# Fitting a nanobody to a STAS domain

A protein surface that mixes oily side chains with charged ones poses a chemical problem: a binder must shield the former from water without stranding the latter. The largely helical site considered here, on a STAS domain-containing protein from Actinomycetes, was such a surface, and the binder was a nanobody. Every structure and outcome below was computed from models of the complex, and none was measured.

Target sequence: MPLFRHHRRRSGPVPSSGREVVRLRGDLDARTVGRTGRHLLRMIEKGPDVLEVDLTELRHLSPVGCAAFFTAVRAARVRGTRLIITHPSDQARTAMRQIGLTYALTRWETGTR

Starting nanobody: EVQLVESGGGVVQPGRSLRLSCAASGFTISRFLLHWVRQAPGKGLEWIGNINPKGVLNYNPSLKSLVTISRDDSTNTLYLQMNSLRAEDTAIYYCARFGPIDGPPDDEENKPYWGKGTLVTVSS

This is the structural model for those sequences.
């Protein structure tokens, strides 16, 4: 079972709906995609302006695992949340490209973090 | 206007086969990466597979033996063949267009489009 790791990037009081960060760990694949998708939905339901999904500690992303991001993209569009994927490995970039997630992943093709 | 319309859903007995269609308009399907995705009741989205402009197929490994994706360019239609259906295959099935494999993230051709879905109920 993959572990989800929430990471607060700010010290001190957190504004109520500015920017949220979710750090993913382990593997995102068929076994974990459902739970990850539901977790991302809960974060989007908080109504942030931006939801950052940080892949620094994600060891493997399969094409089927990317369906969690489909869930998030749909929900974010409804809520007006900008969804950003950060720090994808080369392996993760390949998987995301295979399923066409470029629109939601505005920074991964430029190398900007 | 870009549209994706799924059809072919319905109630089917376990063990049977079913073929879903996704009729596309407003674009040429052979120019885009097209996906089948499903959502079972109370669950998140599950990716089934895709087909790219060159006809290369990728599948969810857990579903690969049960499904076949194909595309008919003359009718601008994407298909999903499902075999040996089980109760856990009950879901709303969507087709989706995400833009070309490569391209700028804010290009109009990279904008995601979804159909409204077609319901498949596998029930005895």
């Amino acid at each position: 079972m993959p572990l989800f790791r929430h990471h607060r990037r700010r010290s001190g009081p957190v504004p109520s709906s500015g920017r949220e960060v979710v750090r993913l760990r382990g593997d995102l694949d068929a076994r974990t995609v459902g739970r990850t998708g539901r977790h991302l939905l809960r974060m989007i339901e908080k109504g942030p302006d931006v939801l950052e999904v940080d892949l620094t500690e994600l060891r493997h992303l399969s094409p089927v695992g990317c369906a969690a991001f489909f869930t998030a993209v749909r929900a974010a569009r409804v809520r007006g949340t900008r969804l950003i994927i950060t720090h994808p490995s080369d392996q993760a970039r390949t998987a995301m490209r295979q399923i066409g997630l470029t629109y939601a992943l505005t920074r991964w093709e430029t190398g900007t973090r | 206007e870009v549209q994706l319309v799924e059809s072919g859903g319905g109630v089917v007995q376990p063990g049977r086969s079913l073929r879903l269609s996704c009729a596309a308009s407003g674009f040429t399907i052979s120019r885009f990466l097209l996906h089948w995705v499903r959502q079972a009741p109370g669950k998140g989205l599950e990716w089934i597979g895709n087909i790219n402009p060159k006809g290369v197929l990728n599948y969810n490994p857990s579903l690969k033996s049960l499904v076949t994706i194909s595309r008919d360019d003359s009718t601008n239609t994407l298909y999903l063949q499902m075999n040996s259906l089980r109760a856990e295959d009950t879901a709303i099935y969507y087709c989706a267009r995400f833009g070309p494999i490569d391209g700028p993230p804010d290009d109009e051709e990279n904008k995601p489009y979804w159909g409204k879905g077609t319901l498949v109920t596998v029930s005895s």

Residues are numbered sequentially along each chain, without an antibody numbering scheme. Each candidate was compared with the parent sequence, meaning the best design up to that point.

## The CDR3 loop

The starting nanobody had no dependable predicted position on the target, so none of its residues could be assigned a partner. The first candidate carried D102G, removing a negative charge from CDR3. By the model, it was less likely to bind, and its position remained uncertain. Glycine may have loosened the loop, but no contacts were available to support that idea.

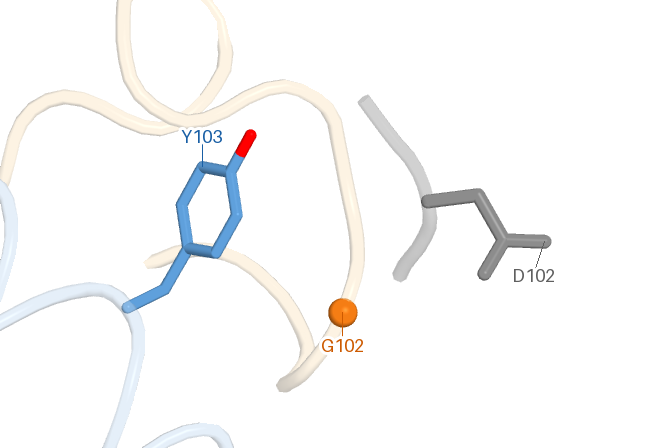
The D102G swap near target Y103, with the parent overlaid on the candidate's pose, the old side chain in gray, the new residue in orange and the target in blue. Throughout, dashed lines are the polar contacts of just the one model drawn; a bond that most other predictions lack is treated as absent in the text.

P100Y exchanged a rigid CDR3 proline, also without a known partner, for a large aromatic residue. Predicted binding weakened, and the complex stayed unresolved. Proline restricts the backbone, and losing that restraint may have been costly.

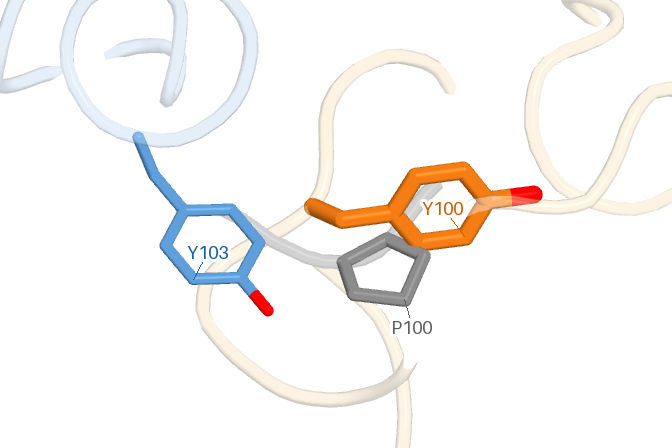
The P100Y swap beside target Y103, with the parent overlaid on the candidate's pose.

P100N replaced the same proline with a small polar amide. This candidate was also predicted to bind more weakly and found no reliable placement. That such different replacements both lost ground suggested that the proline itself was useful.

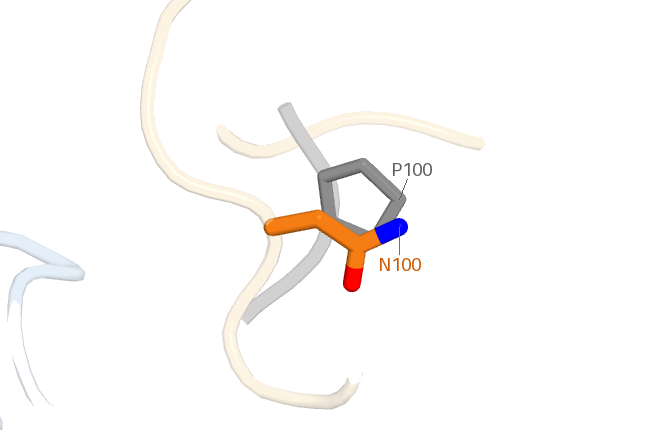
The P100N swap, with the parent overlaid on the candidate's pose and no target residue near enough to draw.

Farther along CDR3, K111F traded a lysine of unknown contacts for a hydrophobic ring. The model judged binding less likely. With the nanobody still unplaced, the cause could not be read from the structure.

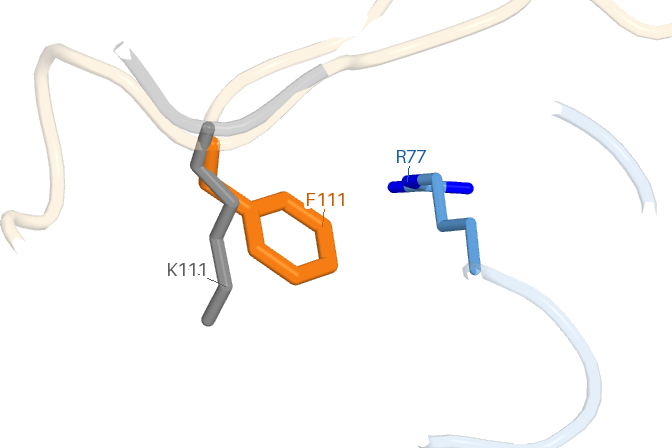
The K111F swap near target R77, with the parent overlaid on the candidate's pose.

## Position 33 in CDR1

L33D put a carboxylate in place of a CDR1 leucine that had no assignable partner. The result was weaker predicted binding, again without a trustworthy complex. A loss of hydrophobic surface was one plausible reason.

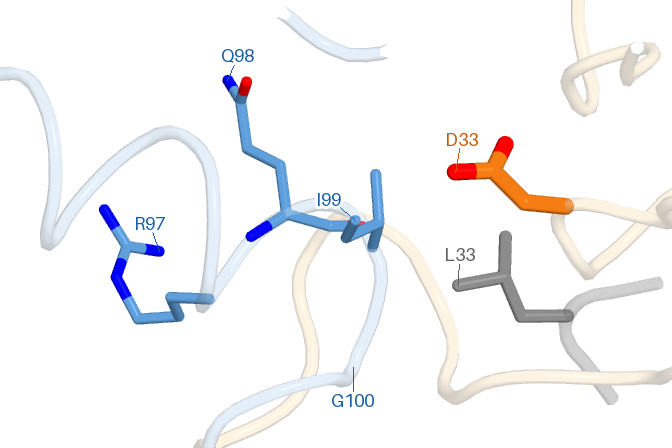
The L33D swap with target R97, Q98, I99 and G100.

L33G+D102S removed that leucine's side chain altogether and made the CDR3 aspartate a serine. The pair left the nanobody less likely to bind, by the model, and its position undefined. Neither swap was tested alone, so the blame could not be divided. The starting design remained the parent sequence.

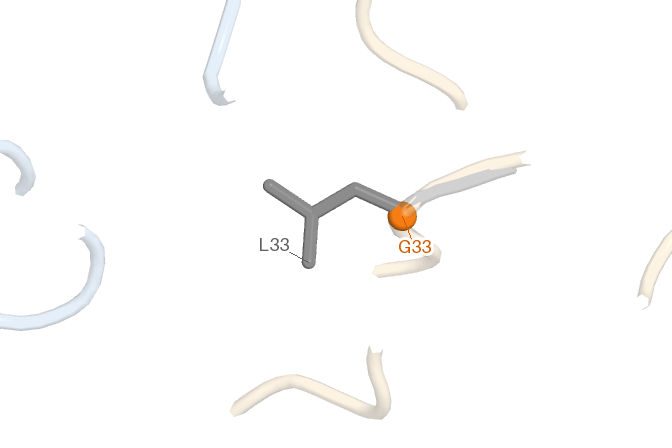
The L33G swap, with the parent overlaid on the candidate's pose and no target residue within drawing range.

## The first residues of CDR3

F98I changed a phenylalanine at the base of CDR3, its contacts likewise unknown, to a smaller, branched isoleucine. The candidate was far more likely to bind, by the model, and became the parent sequence. A credible complex emerged, with binder I98 resting against target F70. Isoleucine probably suited this version of the loop better while keeping the position hydrophobic.

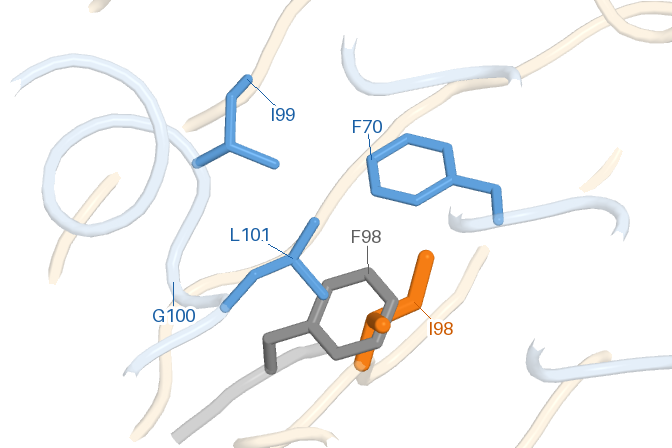
The F98I swap among target F70, I99, G100 and L101.

Next door, G99L added a bulky side chain to a binder glycine that only grazed target G100 and L101. Predicted binding fell sharply, and the model could no longer place the nanobody reliably. Leucine may have reached too far for the available space or favored an unsuitable loop shape.

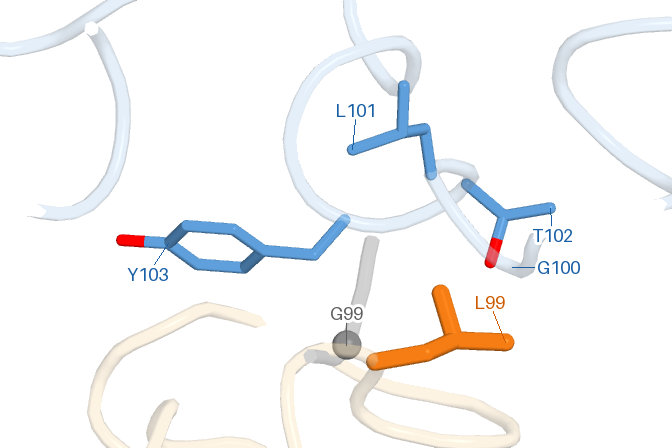
The G99L swap with target G100, L101, T102 and Y103.

I101E introduced a negative charge where the binder's isoleucine had lain against target V73, I85 and L101. This candidate was predicted to bind much more tightly and took over as the parent sequence, now carrying F98I+I101E. The nanobody shifted on the target, and its E101 met target R97. Binder N110 gained contact with target Y103, while binder P100 lost contact with target T102.

Attraction between glutamate and arginine probably favored the new arrangement. Judging the swap only by the old residue's oily neighbors would have been misleading, because the whole binder was free to move.

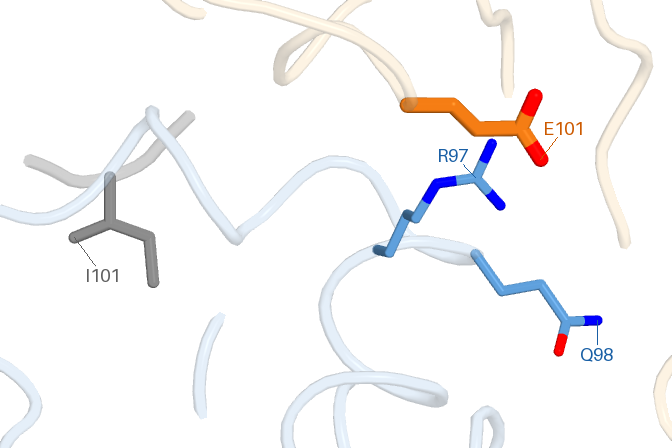
The I101E swap near target R97 and Q98, with the parent overlaid on the candidate's pose.

I98D placed another carboxylate in the loop, at the isoleucine that leaned on target F70. Binding became far less likely in the model, which gave no dependable complex. An aspartate beside that ring would probably have had to shed water with no positive charge to compensate.

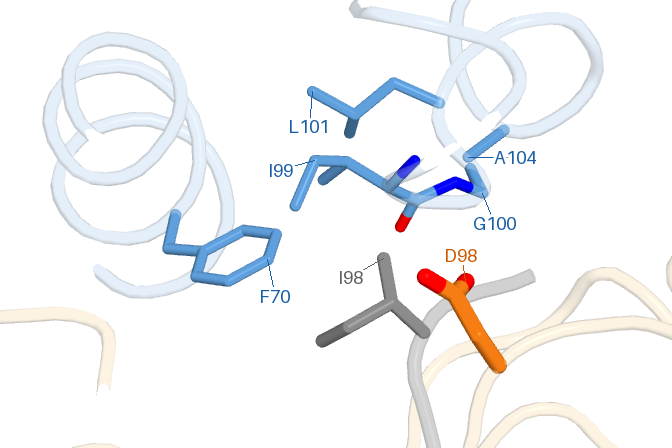
The I98D swap among target F70, I99, G100, L101 and A104, with the candidate overlaid on the parent's pose.

## CDR3 and CDR2 along target R97 to Y103

G99A+E101D combined two small changes. It added a methyl group to the binder glycine that brushed target G100 and shortened the glutamate that met target R97. Much weaker binding was predicted, and the defined pose disappeared. Aspartate may have fallen short of the arginine, or alanine may have disturbed the loop, but the pair could not distinguish these explanations.

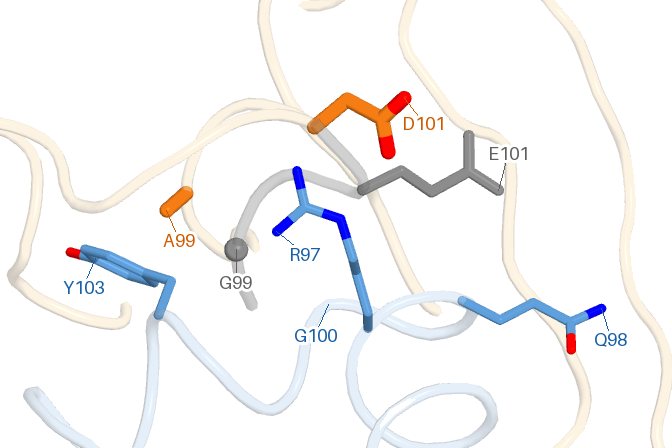
The G99A+E101D swaps with target R97, Q98, G100 and Y103.

N58S+G99P shortened a CDR2 asparagine that lay against target Q98 and hydrogen-bonded to it, and put proline at the binder glycine beside target G100. By the model, this candidate was far less likely to bind, and it had no reliable placement. Losing the hydrogen bond was one possible cause, and a poor fit of proline next to binder I98 was another.

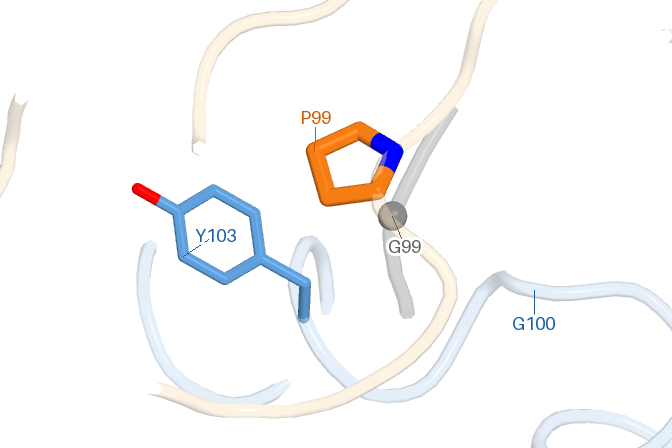
The G99P swap beside target G100 and Y103.

I98F restored the original phenylalanine in place of the isoleucine touching target F70, this time with binder E101 present. The candidate was predicted to bind more weakly, so the parent sequence stood. Binder F98 reached both F70 and G100 on the target, but binder L33 lost its contact with target I99. The larger ring seemed to have gained local contact at the expense of the fit nearby.

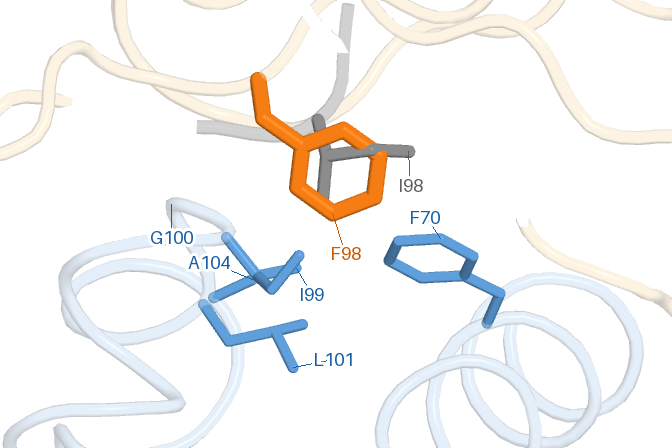
The I98F swap among target F70, I99, G100, L101 and A104.

P100W put the largest side chain at a binder proline that made only glancing contact with target G100 and Y103. The model indicated much weaker binding. Tryptophan merely skimmed target G100, and although binder L33 gained contact with that glycine, binder E101 came away from target R97. As with tyrosine and asparagine here, removing proline may have changed the loop's shape, in this case pulling the neighboring glutamate off its partner.

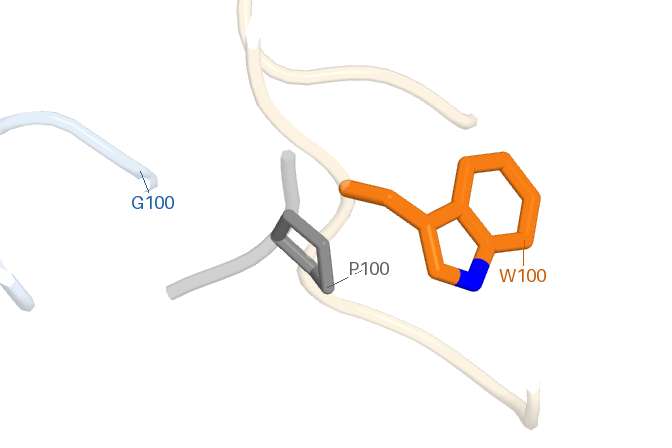
The P100W swap next to target G100.

I98F+G99P changed both the binder isoleucine against target F70 and the binder glycine at the edge of target G100. Together, the swaps gave tighter predicted binding, and the candidate became the parent sequence. Binder F98 kept the contact with target F70, while binder P99 and P112 both settled against target Y103.

Because I98F alone had lost ground from the same parent, the gain could be credited to G99P in the presence of F98. Proline's compact ring may have shaped the loop and offered the tyrosine a surface in a way that leucine had not. The earlier N58S+G99P result remained ambiguous, since that candidate differed from this one at both binder positions 58 and 98.

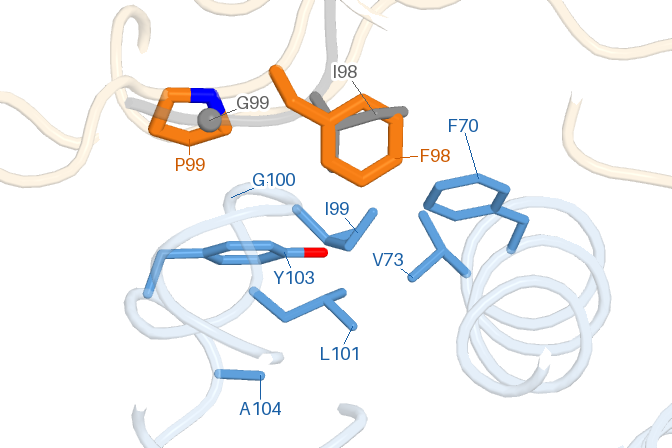
The I98F+G99P swaps with target F70, V73, I99, G100, L101, Y103 and A104.

## The returning side of CDR3

N110F placed an aromatic ring at a binder asparagine that by then only lightly touched target Y103. Predicted binding was essentially unchanged, and the parent sequence was kept. Binder F110 found no consistent partner on the target, and binder L33 lost contact with target I99. The contacts did not explain why that loss made so little difference here.

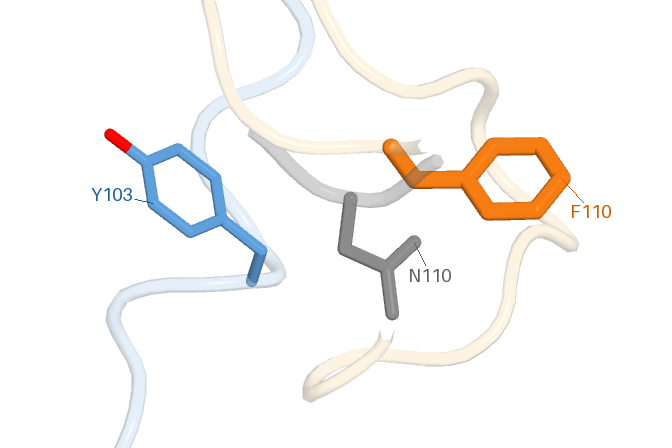
The N110F swap near target Y103.

## The interface as a whole

The best design overall came from the I98F+G99P candidate and was, by the model, far more likely to bind than the start. With position 98 back to phenylalanine, it differed from the starting nanobody only by G99P+I101E.

Final sequence: EVQLVESGGGVVQPGRSLRLSCAASGFTISRFLLHWVRQAPGKGLEWIGNINPKGVLNYNPSLKSLVTISRDDSTNTLYLQMNSLRAEDTAIYYCARFPPEDGPPDDEENKPYWGKGTLVTVSS

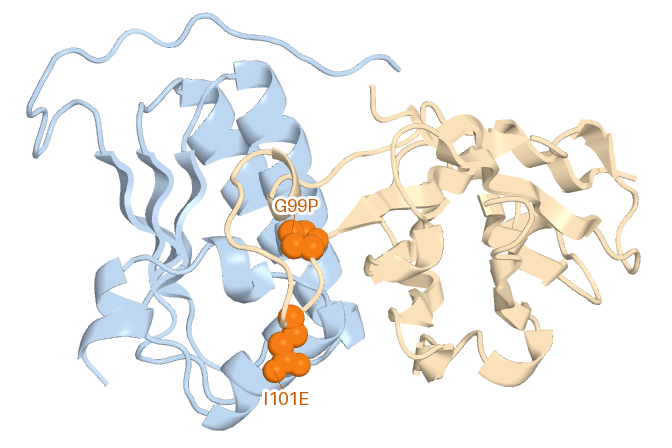
The whole final complex, with the target in pale blue, the binder in pale orange and the side chains that differ from the start as orange spheres.

In this confidently predicted complex, the nanobody's framework supplied much of the interface. Target F70 was surrounded by framework residues V37, L45, W47 and W114, together with binder H35 and F98. Binder W47 also reached target P63, V64 and I99, while binder Y94 and W114 lay against target R74. Binder H35 and N50 hydrogen-bonded to the backbone of target I99 and Q98, respectively, and the backbone of binder P112 hydrogen-bonded to target R77. Apart from F98, these binder positions were never varied, so their importance rested on the modelled structure alone.

The predictions favored a binder that enclosed target F70 in hydrophobic side chains and offered a glutamate at position 101 for a salt bridge with target R97. They favored a hydrophobic residue at binder position 98, chosen with its neighbor in mind: isoleucine did better beside G99, but phenylalanine followed by P99, which met target Y103, did best. They also supported keeping binder P100, probably for loop shape, L33 against target I99 and, less certainly, the N58 amide at target Q98. What they disfavored was aspartate at binder position 33 or 98, leucine at 99, glycine at 102, phenylalanine at 111 and every replacement tried for P100.